The target is methylmalonyl-CoA mutase, with the sequence: MGGSSAVRVVVAKPGLDGHDRGVKVVVRALRDAGVEVVYTGLRQTPEMVVSAALEEDADAIGLSVLSGAHMTIFSRVMELLAENDARDITVFGGGIIPEADVPELTDMGVAKVFTPGTPTTEISDWVRENVHSLHAGTGSG

The starting binder is a nanobody, numbered sequentially along its chain: QLQLVESGGGLVQAGGSMRLSCAASRNVRVVTYGWHRQAPGKQRELVAKITYLKADYADSVKGRFTISRDNTKNTVYLQMNSLKVEDTAVYYCAAKERNSGEDYWGQGTQVTVSS

This is the structural model for those sequences.
């Protein structure tokens, strides 16, 4: 049975990019590290990503994005989470994101942006150290 | 506790329309609303469910029923058109909250379709 203590991460590659080799490597590394991963696949809208995160009881959302659409995608994800009282879900990012934009993403509430060269073990270590289960204990209410 | 109260049921002639309402005591953290029904002598069955993004329907009601939610009023609706005698049942509103292991249920509202 177990699994109630494992963190669950929705990983998505939103936008029009059809390349997912790198994100699949990250998904595997997270799973190898004991993280439950729901990979939504390619070309997901922010609405689809947040819907999956809510329906799967995700503790975090990982977004692999390319520059150009990244600010819009992250902003919409954060807005949708706020609308659903779900800003406690951790949002982190990777892919090709201009370093100059990272401060603004952080101000939105994005917890971490990884560079393209980041080793997968660094990503999985960060998730295990910084993403916490949101499953409410008995007694909420 | 999340509380759900159904309304709008009653008697309707076959071919008619009816809208059920389900008032929720809050909408925050509710991921999924659903309508279920139980006809006499039958098991309870899912009729329709809705997240904020999409709605899904049982095959027997597709094209006739529409589920919708109004988060500003904490209310979910089931619009039922082209009603058939077979739609006669007690209709229950259900909800699932994020990160909860429990489903919440209303008390039900009777829908009776007369020929």
């Amino acid at each position: 049975m177990g699994g109630s203590s494992a963190v669950r991460v929705v990983v998505a590659k939103p936008g029009l990019d059809g390349h997912d080799r790198g994100v699949k490597v990250v998904v595997r590394a997270l799973r190898d590290a004991g993280v439950e991963v729901v990979y939504t696949g390619l070309r997901q809208t922010p609405e689809m990503v947040v819907s999956a995160a809510l329906e799967e009881d995700a503790d975090a959302i990982g977004l692999s994005v390319l520059s150009g659409a990244h600010m819009t995608i992250f902003s919409r994800v954060m807005e949708l989470l706020a609308e659903n009282d779900a800003r406690d879900i951790t949002v982190f990012g990777g892919g090709i994101i201009p370093e100059a934009d990272v401060p603004e993403l952080t101000d939105m509430g994005v917890a971490k942006v990884f560079t393209p060269g980041t080793p997968t073990t660094e990503i999985s270590d960060w998730v295990r150290e910084n993403v916490h289960s949101l499953h409410a204990g008995t007694g909420s209410g | 506790q999340l509380q759900l109260v159904e309304s709008g049921g009653g008697l309707v002639q076959a071919g008619g329309s009816m809208r059920l309402s389900c008032a929720a005591s809050r909408n925050v953290r509710v991921v999924t609303y659903g309508w279920h029904r139980q006809a006499p002598g039958k098991q309870r069955e899912l009729v329709a469910k809705i997240t904020y993004l999409k709605a899904d329907y049982a095959d027997s009601v597709k094209g006739r029923f529409t589920i919708s939610r109004d988060n500003t009023k904490n209310t979910v609706y089931l619009q039922m058109n082209s009603l058939k005698v077979e739609d006669t049942a007690v209709y229950y509103c259900a909800a699932k909250e994020r990160n909860s292991g429990e489903d919440y249920w209303g008390q039900g509202t009777q829908v009776t379709v007369s020929s």

Every structure and binding outcome here is a computed prediction rather than a measurement.

Is the N99->H variant an improvement over the starting nanobody? No, it is predicted to be a step backward. N99, in the binder's CDR3 loop, makes backbone hydrogen bonds to target D57 and H135 and rests against L134 and H135. With histidine there, no reliable binding pose emerges, perhaps because the ring is too bulky for the site. The starting design remains the parent, the best design so far and the one on which edits are made.

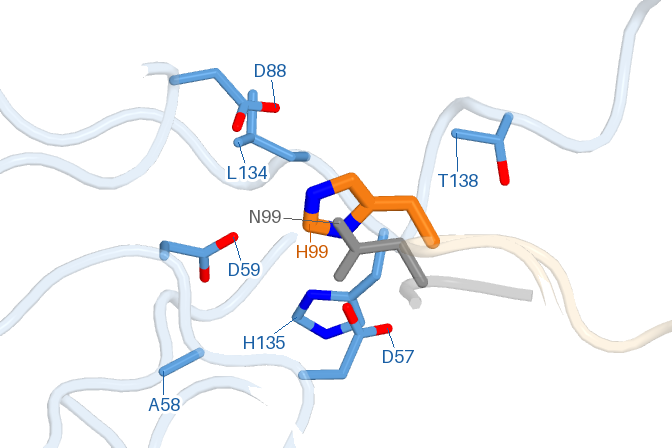
N99->H near target D57, L134 and H135, with the old side chain in gray, the new one in orange and target residues in blue. Dashes in these pictures mark polar contacts in a single prediction; the text goes by what most predictions agree on, which may be fewer bonds.

What is the verdict on R29->E? Detrimental, by the prediction. R29, in the binder's CDR1, only grazes target N84, D85 and D88, and the glutamate version cannot be placed on the target with confidence. Two of those neighbors are acidic, so reversing the charge plausibly makes this way of docking less comfortable.

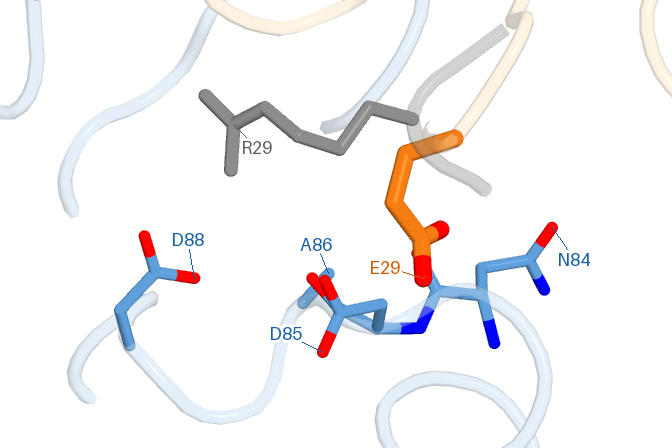
R29->E, with the variant laid onto the parent's pose beside target N84, D85 and D88.

Could T51->V cost the binder some of its grip? Yes, the predicted grip loosens. T51, in the binder's CDR2, lies against target E55 and hydrogen-bonds to it. Valine has nearly the same shape but no hydroxyl, and the pose becomes uncertain, which suggests that the hydrogen bond matters in the starting arrangement.

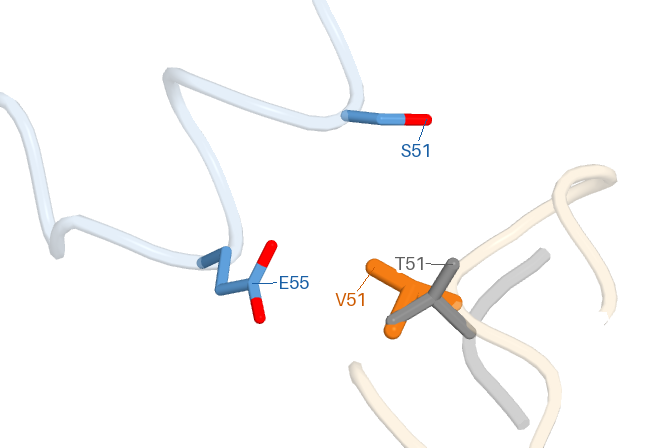
T51->V beside target S51 and E55.

Does T32->P improve on the parent? No, it is expected to bind less well. Binder T32, in CDR1, has no steady contact with the target, yet the proline variant has no dependable pose. The contacts don't explain this, though proline restricts the backbone and could reshape the loop.

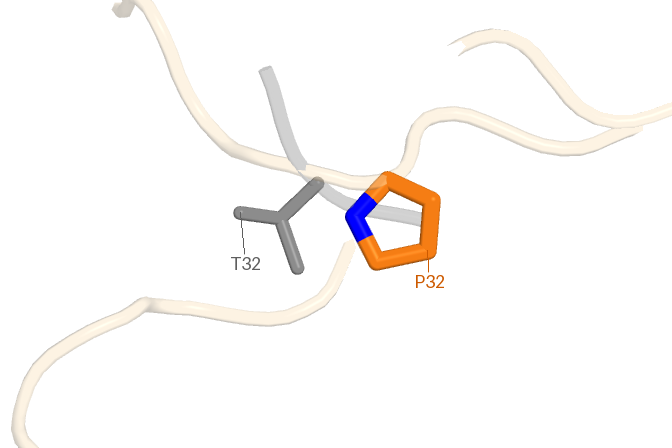
T32->P, with no target residue close enough to be drawn.

And the verdict on T32->P together with T51->V? Neutral, with predicted binding about level with the parent's. The binder takes a different pose, in which its V51 sits against target E55 without threonine's hydrogen bond, and its position 32 still makes no steady contact. Each edit hurts alone, so their effects evidently don't just add up. The pair is not carried forward.

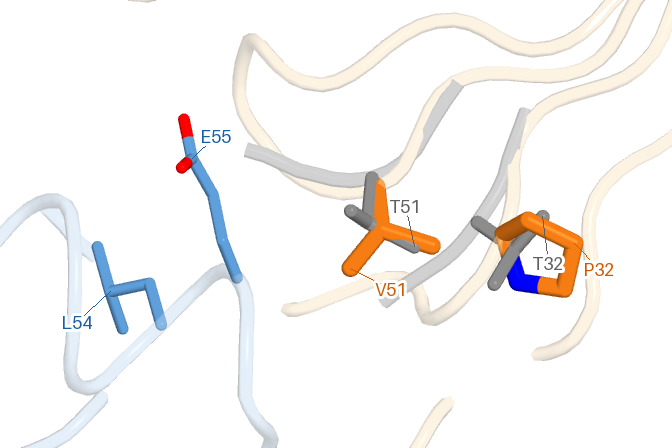
T32->P and T51->V near target L54 and E55, with the old binder laid onto the new pose.

Might T51->I weaken the binder's hold? Yes, the modeled hold is weaker. Like valine, isoleucine cannot replace the hydrogen bond from binder T51 to target E55, and the docking is again uncertain. A larger hydrophobic group seems to be no substitute for the hydroxyl in this parent.

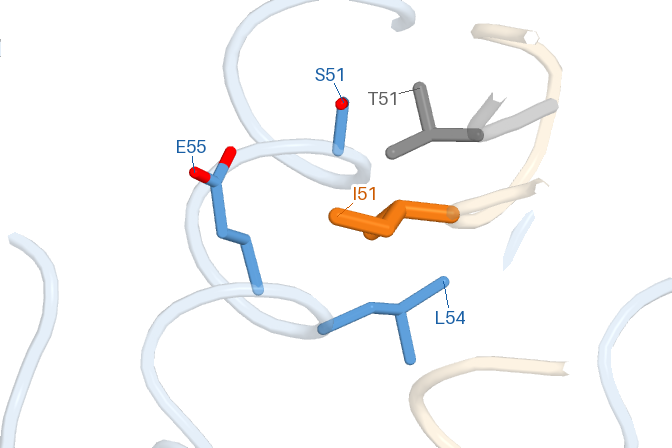
T51->I among target S51, L54 and E55.

Is R29->E combined with T32->P an improvement over the parent? Yes, a predicted improvement. The pose shifts, and binder position 29 leaves the neighborhood of target D85 and D88 to form a salt bridge with target R76, although the like charge of target E47 is close by. Binder P32 now rests on target E55. Binder V30 gains contact with target E47 and S51, including a backbone hydrogen bond to the latter. In exchange, binder V28 lets go of target D85, and binder V31 no longer packs against target L54 and E55.

Both edits lose on their own, so the gain belongs to the pair. One reading is that proline favors a loop shape that brings the glutamate within reach of a positive partner. This variant becomes the parent.

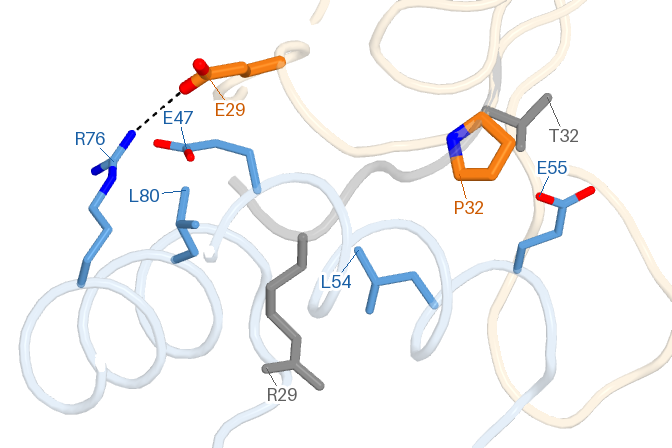
R29->E and T32->P near target E47, E55 and R76, with the old binder laid onto the new pose.

How does N99->R fare? It is predicted to be detrimental. Binder R99 forms a salt bridge with target D88, but gives up asparagine's backbone hydrogen bond to target D57 and its fit against L134 and H135. Elsewhere in the binder, V31, T51 and Y52 gain contacts, while K96 stops packing against target E55. The new charge pair apparently cannot make up for what the smaller residue provides.

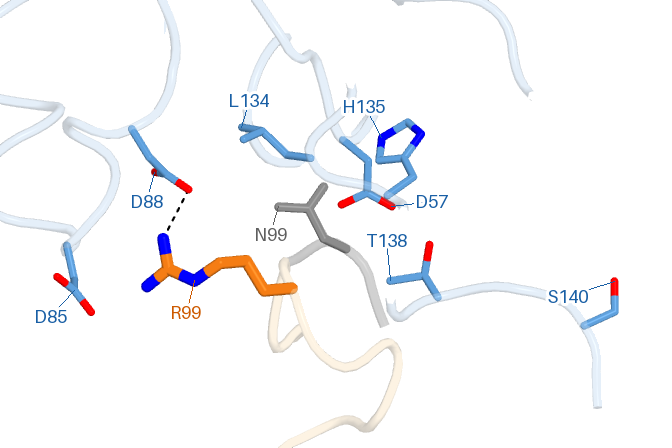
N99->R with target D57, D88, L134 and H135.

Could V31->R loosen the binder's grip? No, the computed grip tightens. V31, in the binder's CDR1, only brushes target L54 and N84, whereas arginine hydrogen-bonds to the backbone of N84. A long side chain tipped with hydrogen-bond donors suits an exposed backbone carbonyl, which likely explains the gain. R31 joins E29 and P32 in the parent.

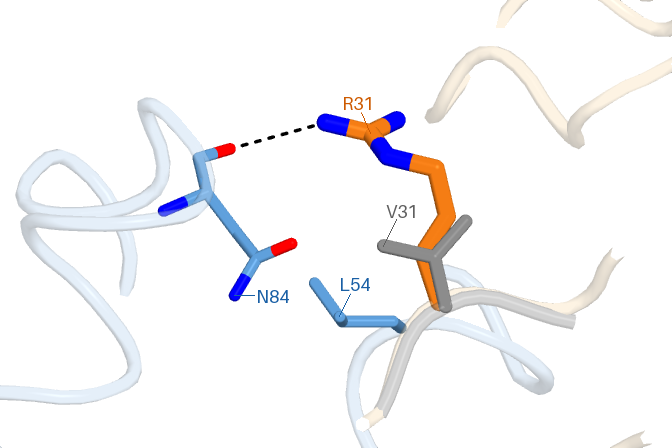
V31->R beside target L54 and N84.

Is N99->H an improvement on this new parent? No, the prediction is again a step backward. Binder H99 hydrogen-bonds to target D88, but asparagine's bonds to target D57 and H135 disappear, along with its packing against L134 and H135. Binder R98 picks up a backbone hydrogen bond to target H135, while binder K96 loses its packing against target L54 and E55. As with arginine, a larger residue seems to trade a good fit for a less useful link to D88.

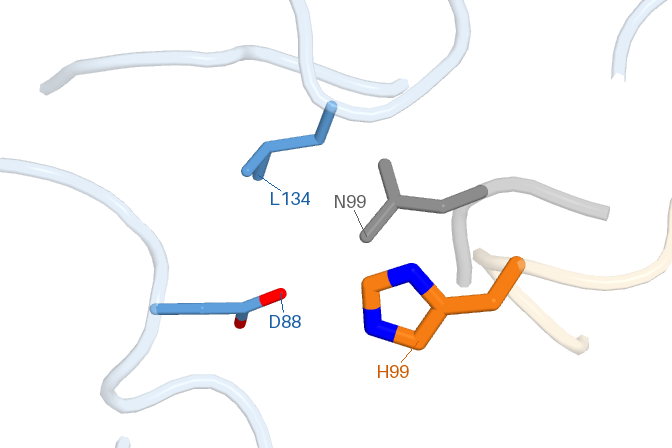
N99->H near target D88 and L134, with the old binder laid onto the new pose.

What is the verdict on R31->S? Strongly detrimental in the prediction. The parent's R31 reaches the backbone of target N84, and with serine in its place the binder finds no convincing pose. Serine can donate a hydrogen bond too, but it is probably too short to span the gap.

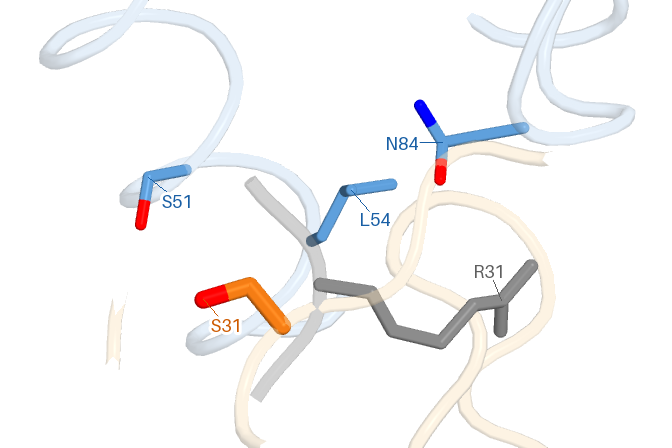
R31->S, with the variant laid onto the parent's pose near target S51, L54 and N84.

Could R31->Y with Y52->H cost the binder some grip? Yes, the predicted grip loosens a great deal. The pair removes both the arginine that bonds to target N84 and the CDR2 tyrosine that lies against target E47, M48 and S51. The resulting pose is too uncertain to show new contacts, and the loss cannot be assigned to either edit alone.

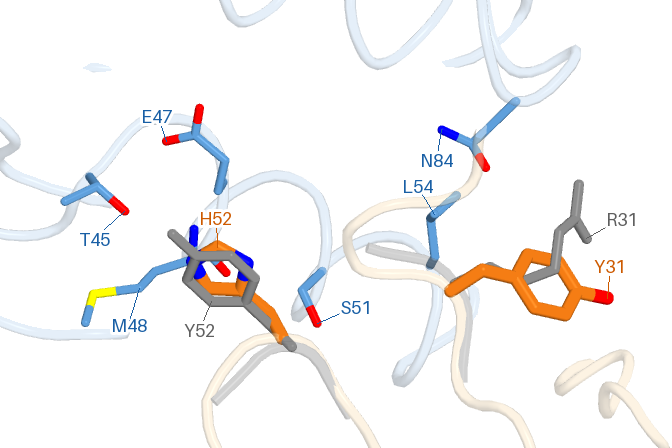
R31->Y and Y52->H, with the variant laid onto the parent's pose near target E47, M48, S51 and N84.

Does R31->L do better than the parent? No, it is computed to be a long step backward. Binder L31 only skims target L54 and N84, much as valine did, and its side chain cannot form a hydrogen bond. Binder R26 and N27 gain hydrogen bonds to target E83, while binder K96 and N99 lose their packing against target L54 and L134, respectively. Taken with serine, this suggests that position 31 needs both reach and a polar tip.

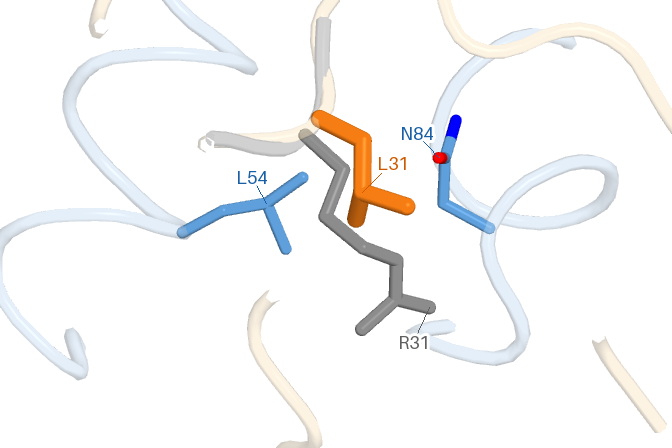
R31->L beside target L54 and N84.

And the verdict on T51->V in the current parent? Beneficial, according to the prediction. Binder T51 now makes only glancing contact with target S51 and E55, and valine settles against both. Binder V30 gains contact with target L80 but loses its backbone hydrogen bond to target S51, and binder K96 stops packing against target L54 and E55.

The same edit hurts the starting design, where threonine hydrogen-bonds to target E55. Here that bond is already gone, so swapping the hydroxyl for a methyl plausibly adds packing at little cost. V51 is carried forward.

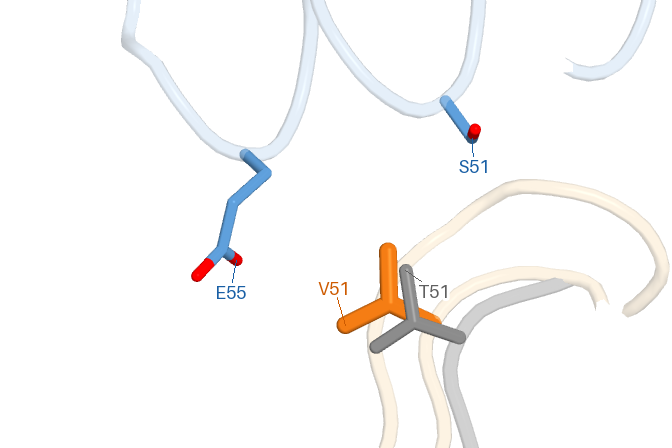
T51->V next to target S51 and E55.

Might R26->Y with Y52->E weaken the binder's hold? Yes, the expected hold is far weaker. In the parent, CDR1 residue R26 forms a salt bridge with target D85, and binder Y52 leans on target E47 and M48. The variant has no trustworthy pose. Tyrosine cannot keep the salt bridge, and glutamate would put a negative charge near target E47, so either edit or both could be responsible.

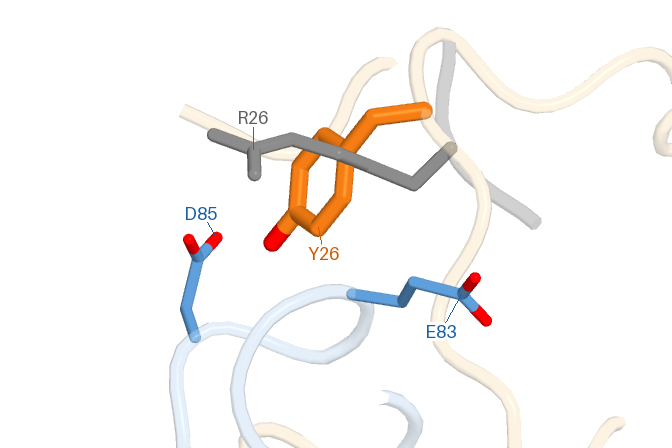
R26->Y, with the variant laid onto the parent's pose near target E83 and D85.

The best design overall carries R29->E, V31->R, T32->P and T51->V, has a confidently modeled interface, and is predicted to bind far better than the start: QLQLVESGGGLVQAGGSMRLSCAASRNVEVRPYGWHRQAPGKQRELVAKIVYLKADYADSVKGRFTISRDNTKNTVYLQMNSLKVEDTAVYYCAAKERNSGEDYWGQGTQVTVSS

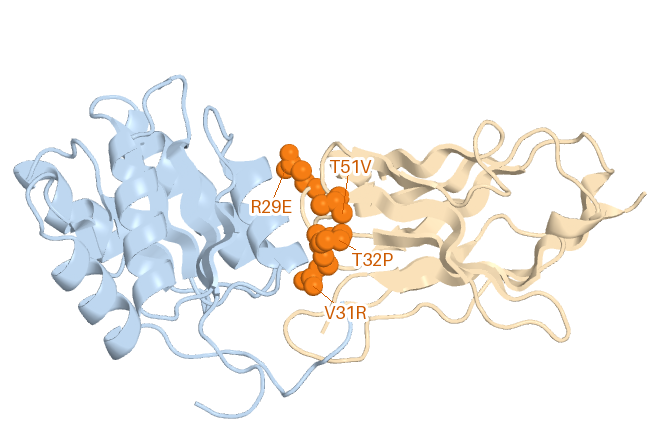
The whole final complex, with the target in pale blue, the binder in pale orange and the side chains that differ from the start as orange spheres.

So what does this target want from a binder? The predictions favor positive side chains facing its largely acidic surface. Binder R26 pairs with target D85, binder K49 with target E55, binder K96 with target D57, and binder R98 with target D88, while also lying against target L54, A86 and I89. The exception is binder position 29, where glutamate meets target R76, an arrangement favored only with proline at position 32.

Elsewhere on the binder, the predictions favor a long hydrogen-bond donor at 31, where arginine reaches the backbone of target N84, and a compact asparagine at 99, beside target D57, L134 and H135. Hydrophobic and aromatic side chains at binder positions 30, 32, 51 and 52 cover the target's helical stretch from E47 to E55, with valine preferred at 51 once threonine has no hydrogen bond to make.

They disfavor short or purely hydrophobic residues at binder position 31, bulkier ones at 99, and replacing Y52 together with R26 or R31. They also caution against judging an edit apart from its parent, because a side chain that costs predicted binding in one pose can add to it in another.